Side-chain swaps in an antibody against a HypC-family chaperone

The surface covered by this antibody Fv had a polar side, with histidine, arginine and glutamate side chains, and a largely hydrophobic side built around a leucine. It spanned strands and loops of the target, a HypC/HybG/HupF family hydrogenase formation chaperone from Pseudomonadota.

Target sequence: MCLGVPMKIVSLHGERAFAEALGVRREIGLSLLPQPWPDPGDYVMVHVGYAIERVDATLAEESHTLWQAMEAGRDA

Starting antibody: VH: QVQLVQSGAEVKKPGASVKVSCKASGYTEEIYLIHWVRQAPGQGLEWMGRIVVLKDVKKYAPRLQDRVTMTRDTSTSTVYMELSSLRSEDTAVYYCAREDLESNLYWGQGTTVTVSS VL: DVVMTQSPLSLPVTLGQPASISCKSSQSVQYGEDTNYVNWFQQRPGQSPRRLIYEASNRDSGVPDRFSGSGSGTDFTLKISRVEAEDVGVYYCMQDDQLPLTFGQGTRLEIK

Backbone model:
Amino acid sequence: MCLGVPMKIVSLHGERAFAEALGVRREIGLSLLPQPWPDPGDYVMVHVGYAIERVDATLAEESHTLWQAMEAGRDA
Amino acid sequence: QVQLVQSGAEVKKPGASVKVSCKASGYTEEIYLIHWVRQAPGQGLEWMGRIVVLKDVKKYAPRLQDRVTMTRDTSTSTVYMELSSLRSEDTAVYYCAREDLESNLYWGQGTTVTVSS
Amino acid sequence: DVVMTQSPLSLPVTLGQPASISCKSSQSVQYGEDTNYVNWFQQRPGQSPRRLIYEASNRDSGVPDRFSGSGSGTDFTLKISRVEAEDVGVYYCMQDDQLPLTFGQGTRLEIK
């Protein structure tokens, strides 16, 4: 089910980036994306440690809200 | 389990084009990359470019970008590398290599391309 | 382009003795806190290349533990603790930090 949560690009280097989502920051690969690659602040969908497509910021934030609601409902 | 089988050897004249195929099993269910690497006789390895299968995202080495084209046929699980405007210095063994998201790397057997007058 | 420079280019080794191959990059290939994007490949005579080491020091699946990689930044080393007859071939370093991916010139290892 969870193929990935949209992650926000923090910084880039070569074919890699640091990205963050929901309090988690990690290194991801960019090699699956066409250039130009995303800029810091852009969102990407991550699968098995790789960015697989770009995601609109509004949609990404809605996805985070949905995830947070699902976690709250699961705990309630 | 994963096998990459490349097309047979080719002999070409300068100015012609060559299209080398690389076929592997299981392409339609996974995201992976196919790299092309060549090796001139008695020389080292040169990365030519790569294609992301299923997304059709391509990156070519700048030295070759005007002459190389990489394509895929998902119905036959085959990737192609085409090199145009061939020169004698393009004589080499051409390898395809599959990289998956789990860090596995598999190589084809190589295809000899000879460019001579 | 990142230039990868290997030394030596020819390495005759007696069976059972150690071997060491150096690779230097023209710029740092290190990202994050500790990851160095250098790979080592072995090519036996008449065969396709085989990756031995990735991220400078991680052995690929099925690679004997007599092979080890080390280094950081711009200076990297492949070591074979005890050379066996099957180790004959050419060894290449390669960086995958930046495009284009680039290989060293190769080091030919021979038994004698």

All structures and binding effects here were computed, not measured, and may be mistaken. Antibody residues are marked HC for the heavy chain or LC for the light chain, and unmarked residues belong to the target. Numbering is sequential along each chain and follows no antibody scheme. Each variant was built on and compared with the current lead, which at first was the starting antibody.

The swap LC Y37F was predicted to be deleterious and was set aside. In CDR-L1, LC Tyr37 had rested against target Arg16 and hydrogen bonded to both Arg16 and Glu27. The variant could not be placed reliably on the target, so its contacts were unknown. Phenylalanine lacks only the hydroxyl, which suggested that a polar group mattered beside these charged residues.

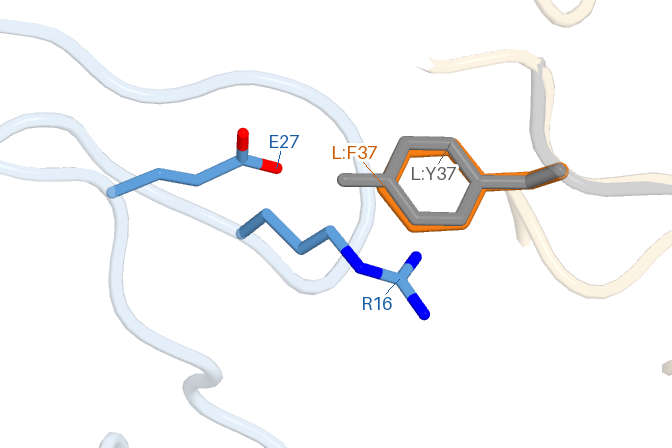
LC Y37F laid onto the earlier design's pose near target Arg16 and Glu27, with the old side chain gray, the new one orange and target residues blue. In every panel, a dashed line is a polar contact in that particular model; the text follows the consensus of the predictions, so the two can differ.

HC L101V, in CDR-H3, also ranked lower than the start. The leucine had sat against a hydrophobic cluster of target Leu32, Val48 and Tyr50. No dependable pose emerged for the valine, but it is shorter and branches closer to the backbone, so it may have lacked the reach to fill that space.

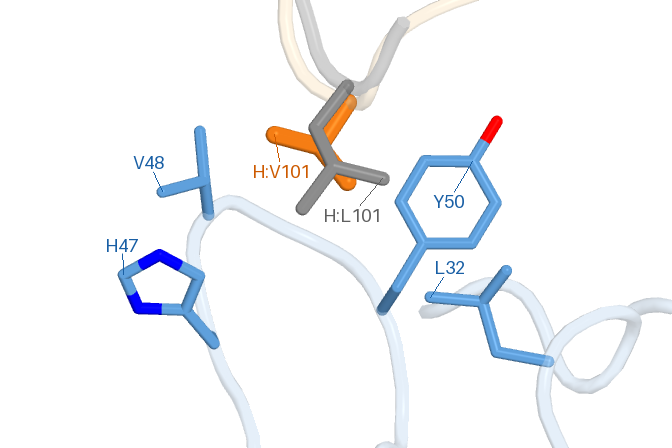
HC L101V with target Leu32, His47, Val48 and Tyr50.

With LC L99A the modelled interaction got stronger, and this variant became the current lead. The CDR-L3 leucine had pressed against target Glu15, which alanine only grazed. Nearby, LC Gln98 gained contact with target Gly14, while LC Tyr37 lost its hydrogen bond to Arg16. Taking a bulky nonpolar group away from a carboxylate may have let the loop settle more comfortably.

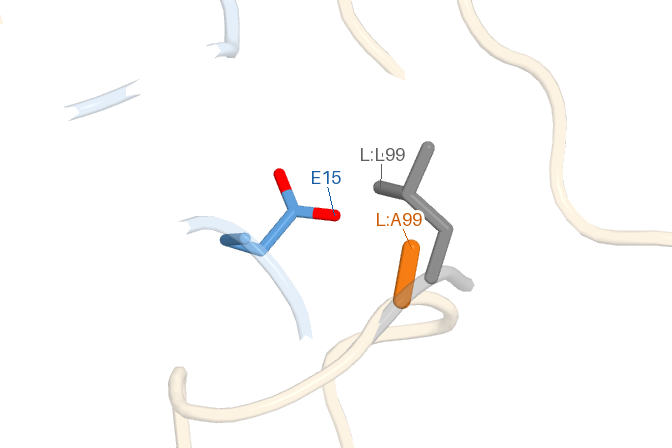
LC L99A beside target Glu15.

HC K55F, in CDR-H2, was predicted to be neutral and was not kept. Lysine had lain against target Leu32 and hydrogen bonded to the backbone of Ile52, whereas phenylalanine made nonpolar contact with both. The added packing plausibly offset the lost bond.

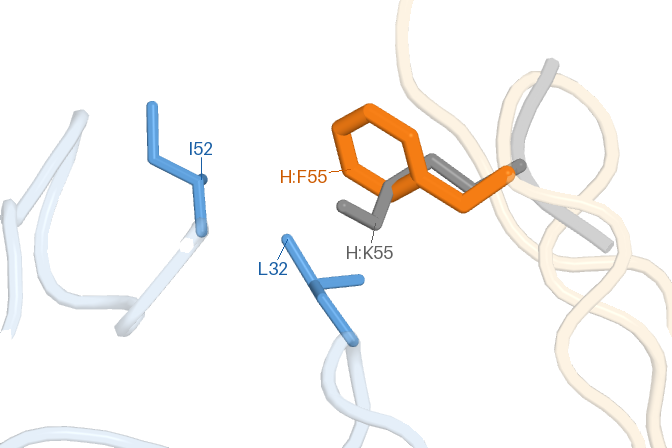
HC K55F with target Leu32 and Ile52.

A variant combining HC V52E, HC K59Y and LC A99L ranked far lower. In the current lead, HC Val52 touched target Leu32, HC Lys59 hydrogen bonded to Gln35, and LC Ala99 skimmed Glu15. The variant gave no trustworthy pose. It reversed a favorable swap and put a charge where a hydrophobic contact had been, both plausible costs, but the drop could not be assigned to any one change.

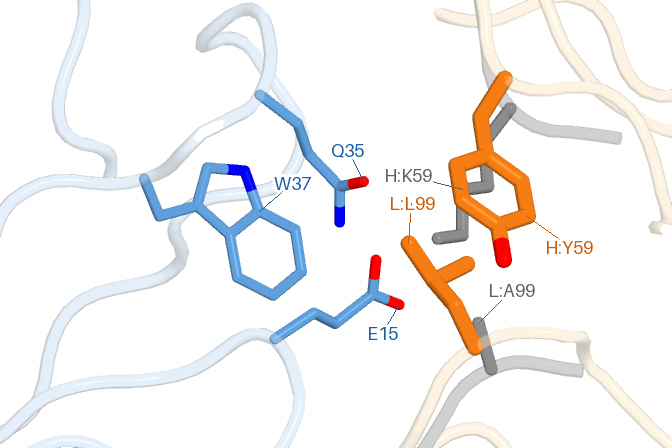
LC A99L and HC K59Y with target Glu15, Gln35 and Trp37.

The predicted effect of LC Y31L was positive, and it joined LC L99A in the current lead. This CDR-L1 tyrosine had hydrogen bonded to target Ser11 and to the backbones of Ser11 and Phe18, while lying against His13, Arg16 and Ala17. Leucine gave up those bonds and nestled among His13, Arg16, Phe18 and Glu27, and LC Thr35 gained a hydrogen bond to Glu27. The fit of the side chain and its loop seemed to count for more than the tyrosine's polar contacts.

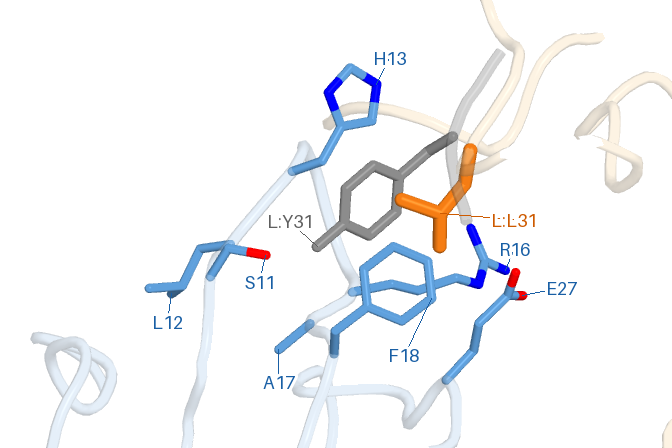
LC Y31L among target residues including Ser11, His13, Arg16, Phe18 and Glu27.

HC K55M left the modelled interaction about the same, so the current lead stood. Methionine leaned on target Ile52 but lost the lysine's backbone hydrogen bond there and its contact with Leu32. As with phenylalanine, one modest interaction apparently replaced another.

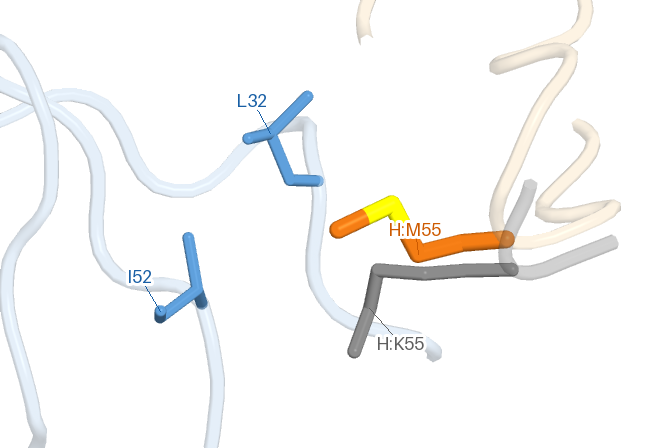
HC K55M with target Leu32 and Ile52.

Together, HC L33I, HC K55V and LC L31W were predicted to be strongly deleterious. Both original HC residues had touched target Leu32, with the lysine also bonding to the Ile52 backbone, and LC Leu31 had occupied the patch around His13 and Phe18. No reliable complex was obtained to explain the result. Tryptophan may have been too large, or the two beta-branched residues may have fitted poorly around Leu32.

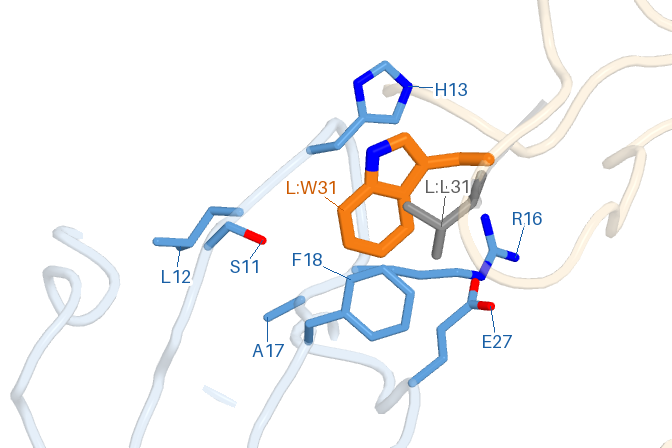
LC L31W among target residues including His13, Arg16, Phe18 and Glu27.

The combination of LC L31F, LC D97L and LC L101H ranked higher and was carried forward as the current lead. LC Phe31 kept the leucine's contacts and extended them to target Leu12 and Ala17. In CDR-L3, LC Leu97 exchanged the aspartate's hydrogen bond to His13 for packing against His13 and Arg16, retaining a backbone-to-backbone bond with Glu15. LC His101 hydrogen bonded to Glu15, where leucine had made no lasting contact.

Elsewhere, HC Arg50 gained contact with target Ser31 and LC Tyr37 regained its bond to Arg16, while LC Asp96 lost its salt bridge and backbone hydrogen bond to Arg16. Histidine rings and arginine stems offer good packing surfaces, which may explain why nonpolar residues suited this polar region. None of the three swaps could be credited alone.

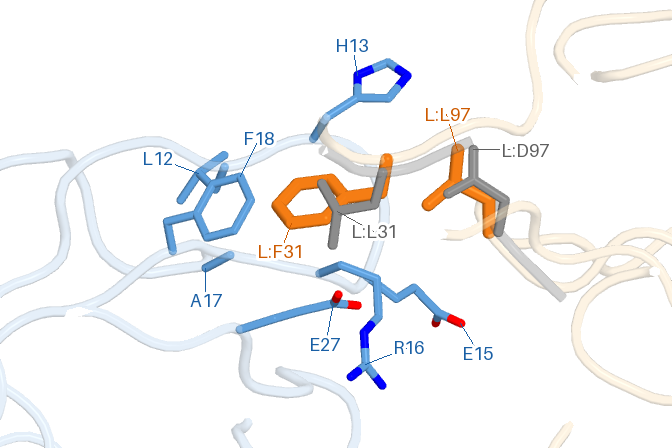
LC L31F and LC D97L with target Leu12, His13, Glu15, Arg16, Ala17, Phe18 and Glu27.

With LC S28I, LC F31L and LC D96Y, the modelled interaction got weaker. LC Ile28 lost the serine's faint contact with target His13, LC Leu31 no longer reached Leu12 or Ala17, and LC Tyr96 merely brushed Glu15, as aspartate had. The bond from LC Thr35 to Glu27 and the packing of LC Leu97 against His13 also disappeared. New contacts from HC Lys59 to Gln35, LC Tyr37 to Glu27 and LC Ala99 to Glu15 evidently did not compensate. Loss of the phenyl ring was a plausible but unisolated cause.

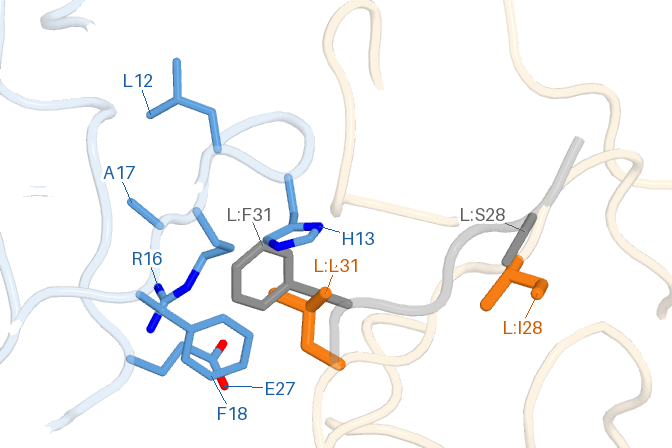
LC F31L and LC S28I with target Leu12, His13, Arg16, Ala17, Phe18 and Glu27.

LC D96N ranked about level with the current lead and was not adopted. Aspartate and asparagine both made only glancing contact with target Glu15. HC Lys59 gained a hydrogen bond to Gln35, and LC Phe31 slipped off Leu12. With its salt bridge to Arg16 already gone, the charge at LC position 96 appeared dispensable.

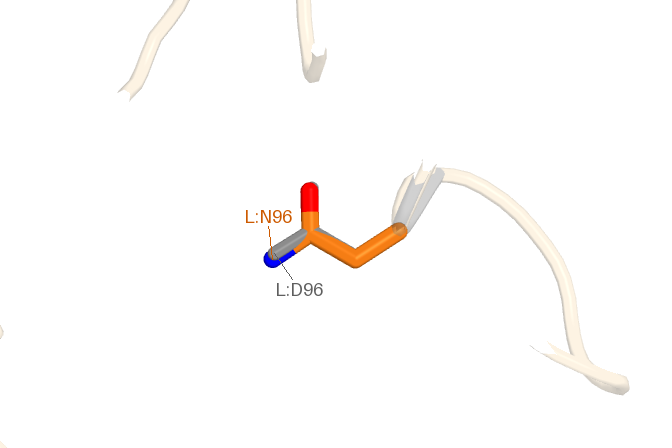
LC D96N, with no target residue close enough to be drawn.

On its own, LC D96Y was predicted to be neutral. Tyrosine scarcely reached target Glu15, and LC Phe31 again lost Leu12. This pointed to LC F31L, LC S28I or their combination with this swap as the source of the earlier decline.

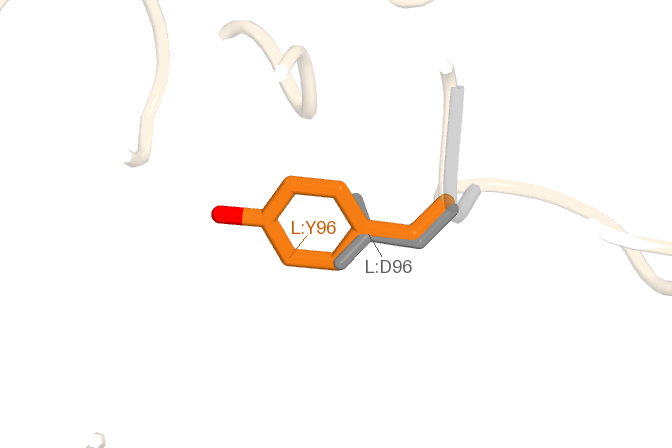
LC D96Y, with no target residue near enough to appear.

The swaps HC V52I, HC L54G and LC T35N had no clear net predicted effect. Isoleucine met target Leu32 as valine had, and neither residue at HC position 54 engaged the target steadily. LC Asn35 preserved the hydrogen bond to Glu27 and added some packing there. The interface was largely conserved, and the current lead stayed.

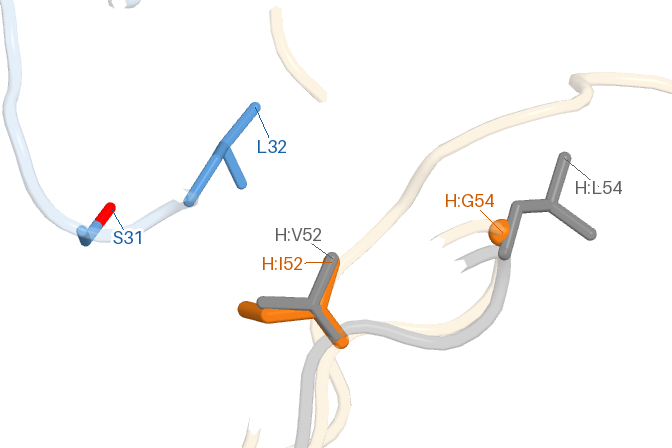
HC V52I and HC L54G with target Ser31 and Leu32.

LC T35D also ranked about the same. The threonine's hydrogen bond to target Glu27 gave way to an aspartate lying against that glutamate. Like charges so close would normally be unfavorable, and the contacts did not explain why they were tolerated.

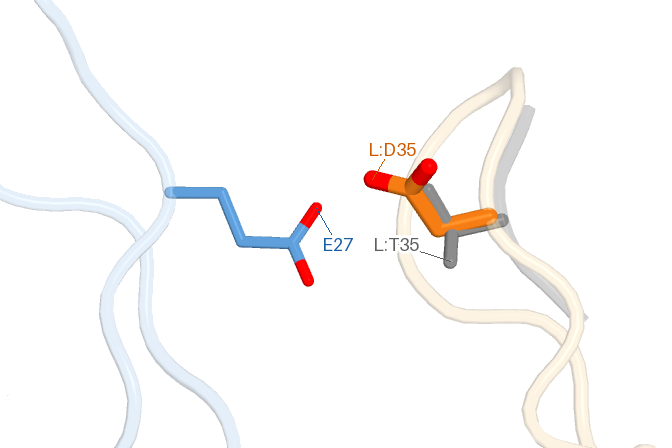
LC T35D beside target Glu27.

For HC E99F, HC L101E and LC Y37D together, the predicted effect was strongly negative. HC Phe99 lost the glutamate's marginal contact with target Tyr50. HC Glu101 lost Leu32 and hardly reached Val48 or Tyr50, the cluster that leucine had covered. LC Asp37 traded the tyrosine's hydrogen bonds for a salt bridge to Arg16, still resting against it. LC Glu55 also paired with Arg16, LC Leu97 gained Gly14, and LC Phe31 lost Leu12. A carboxylate facing the hydrophobic cluster seemed the likeliest cost, consistent with the earlier sensitivity of HC position 101.

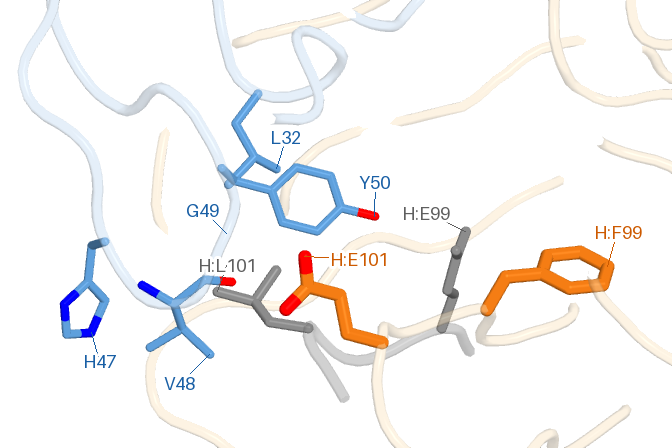
HC L101E and HC E99F with target Leu32, His47, Val48, Gly49 and Tyr50.

HC V57R, in CDR-H2, was predicted to be neutral and was left out. Arginine kept the valine's contacts with target Leu33 and Pro34, and added hydrogen bonds to the Leu32 and Ile52 backbones and a salt bridge to Glu53. HC Lys55 switched from the Ile52 backbone to Glu53, and LC Thr35 lost its bond to Glu27. Polar groups must shed water to pair up, which, along with the lost bonds, may have cancelled the gains.

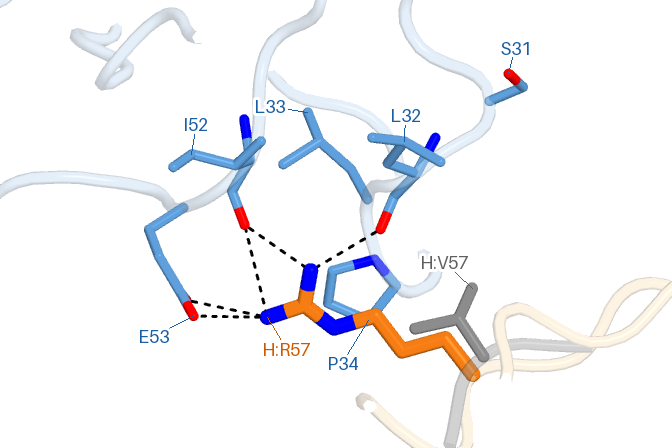
HC V57R with target Ser31, Leu32, Leu33, Pro34, Ile52 and Glu53.

The modelled interaction held steady with HC L33M, HC K59R and LC Y37D. Methionine kept the CDR-H1 contact with target Leu32, and arginine lay against Gln35, which lysine had only grazed. LC Asp37 and LC Glu55 again formed salt bridges to Arg16, while LC Thr35 gained packing against Arg16 and Glu27. Charge pairing may thus have stood in for the tyrosine's hydrogen bonds, as phenylalanine could not. The result also cast further suspicion on the HC swaps that had accompanied LC Y37D before.

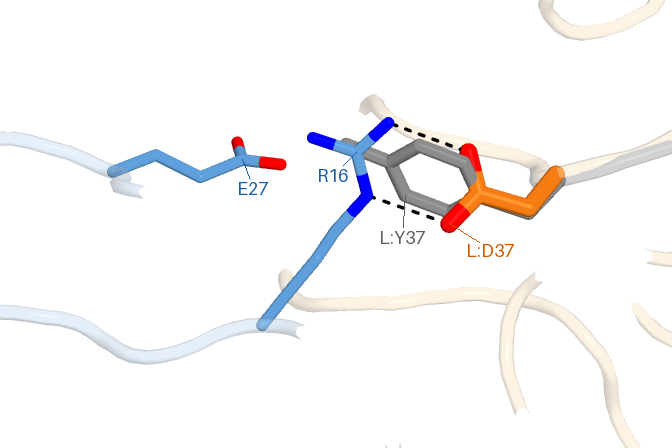
LC Y37D with target Arg16 and Glu27.

A variant carrying HC L33F, HC K55L and LC H101Y ranked alongside the current lead without replacing it. HC Phe33 spread from target Leu32 onto Ser31 and Tyr50, whereas HC Leu55 lost the Ile52 backbone bond and most of the contact with Leu32. LC Tyr101 hydrogen bonded to Glu15, as histidine had, and also rested against it. HC Lys59 gained a bond to Gln35, and HC Arg50 left Ser31. These gains and losses may have balanced out.

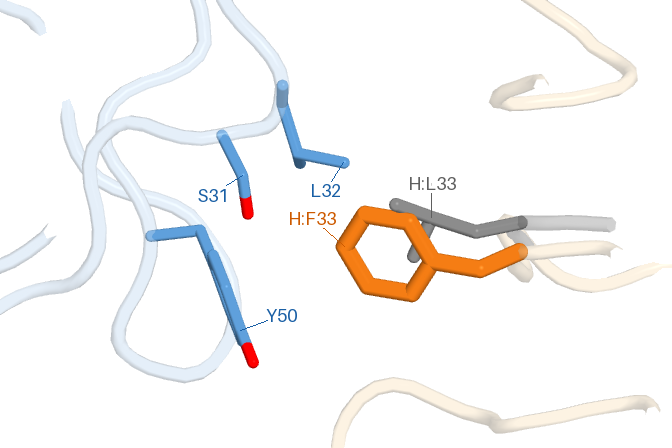
HC L33F with target Ser31, Leu32 and Tyr50.

The best design overall differed from the start by LC Y31F, LC D97L, LC L99A and LC L101H. It ranked far higher than the starting antibody, and its interface was predicted with moderate confidence.

Final antibody: VH: QVQLVQSGAEVKKPGASVKVSCKASGYTEEIYLIHWVRQAPGQGLEWMGRIVVLKDVKKYAPRLQDRVTMTRDTSTSTVYMELSSLRSEDTAVYYCAREDLESNLYWGQGTTVTVSS VL: DVVMTQSPLSLPVTLGQPASISCKSSQSVQFGEDTNYVNWFQQRPGQSPRRLIYEASNRDSGVPDRFSGSGSGTDFTLKISRVEAEDVGVYYCMQDLQAPHTFGQGTRLEIK

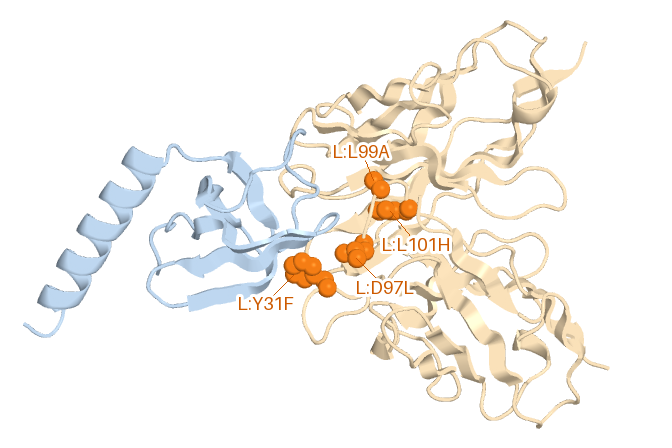
The whole final complex, with the target pale blue, the antibody pale orange and the side chains that differ from the start shown as orange spheres.

On the hydrophobic side of this target, the predictions favored surrounding Leu32 with HC Ile31, HC Leu33, HC Val52 and HC Leu101, the last also reaching Val48 and Tyr50, while HC Val57 covered target Leu33 and Pro34. On the polar side, they favored a combination of phenylalanine at LC 31 and leucine at LC 97 against His13 and Arg16, a small residue at LC 99, and a hydrogen-bonding residue at LC 101 to join HC Arg50 at Glu15. LC 37 appeared to need a polar partner for Arg16, either tyrosine or, in one combination, aspartate. HC 55, HC 57, LC 35 and LC 96 accepted single swaps without predicted gain.

The predictions argued against shortening HC Leu101, stripping the hydroxyl from LC Tyr37 or keeping leucine at LC 99. Less certainly, since these came only in combined variants, they disfavored acidic residues facing target Leu32 and tryptophan at LC 31.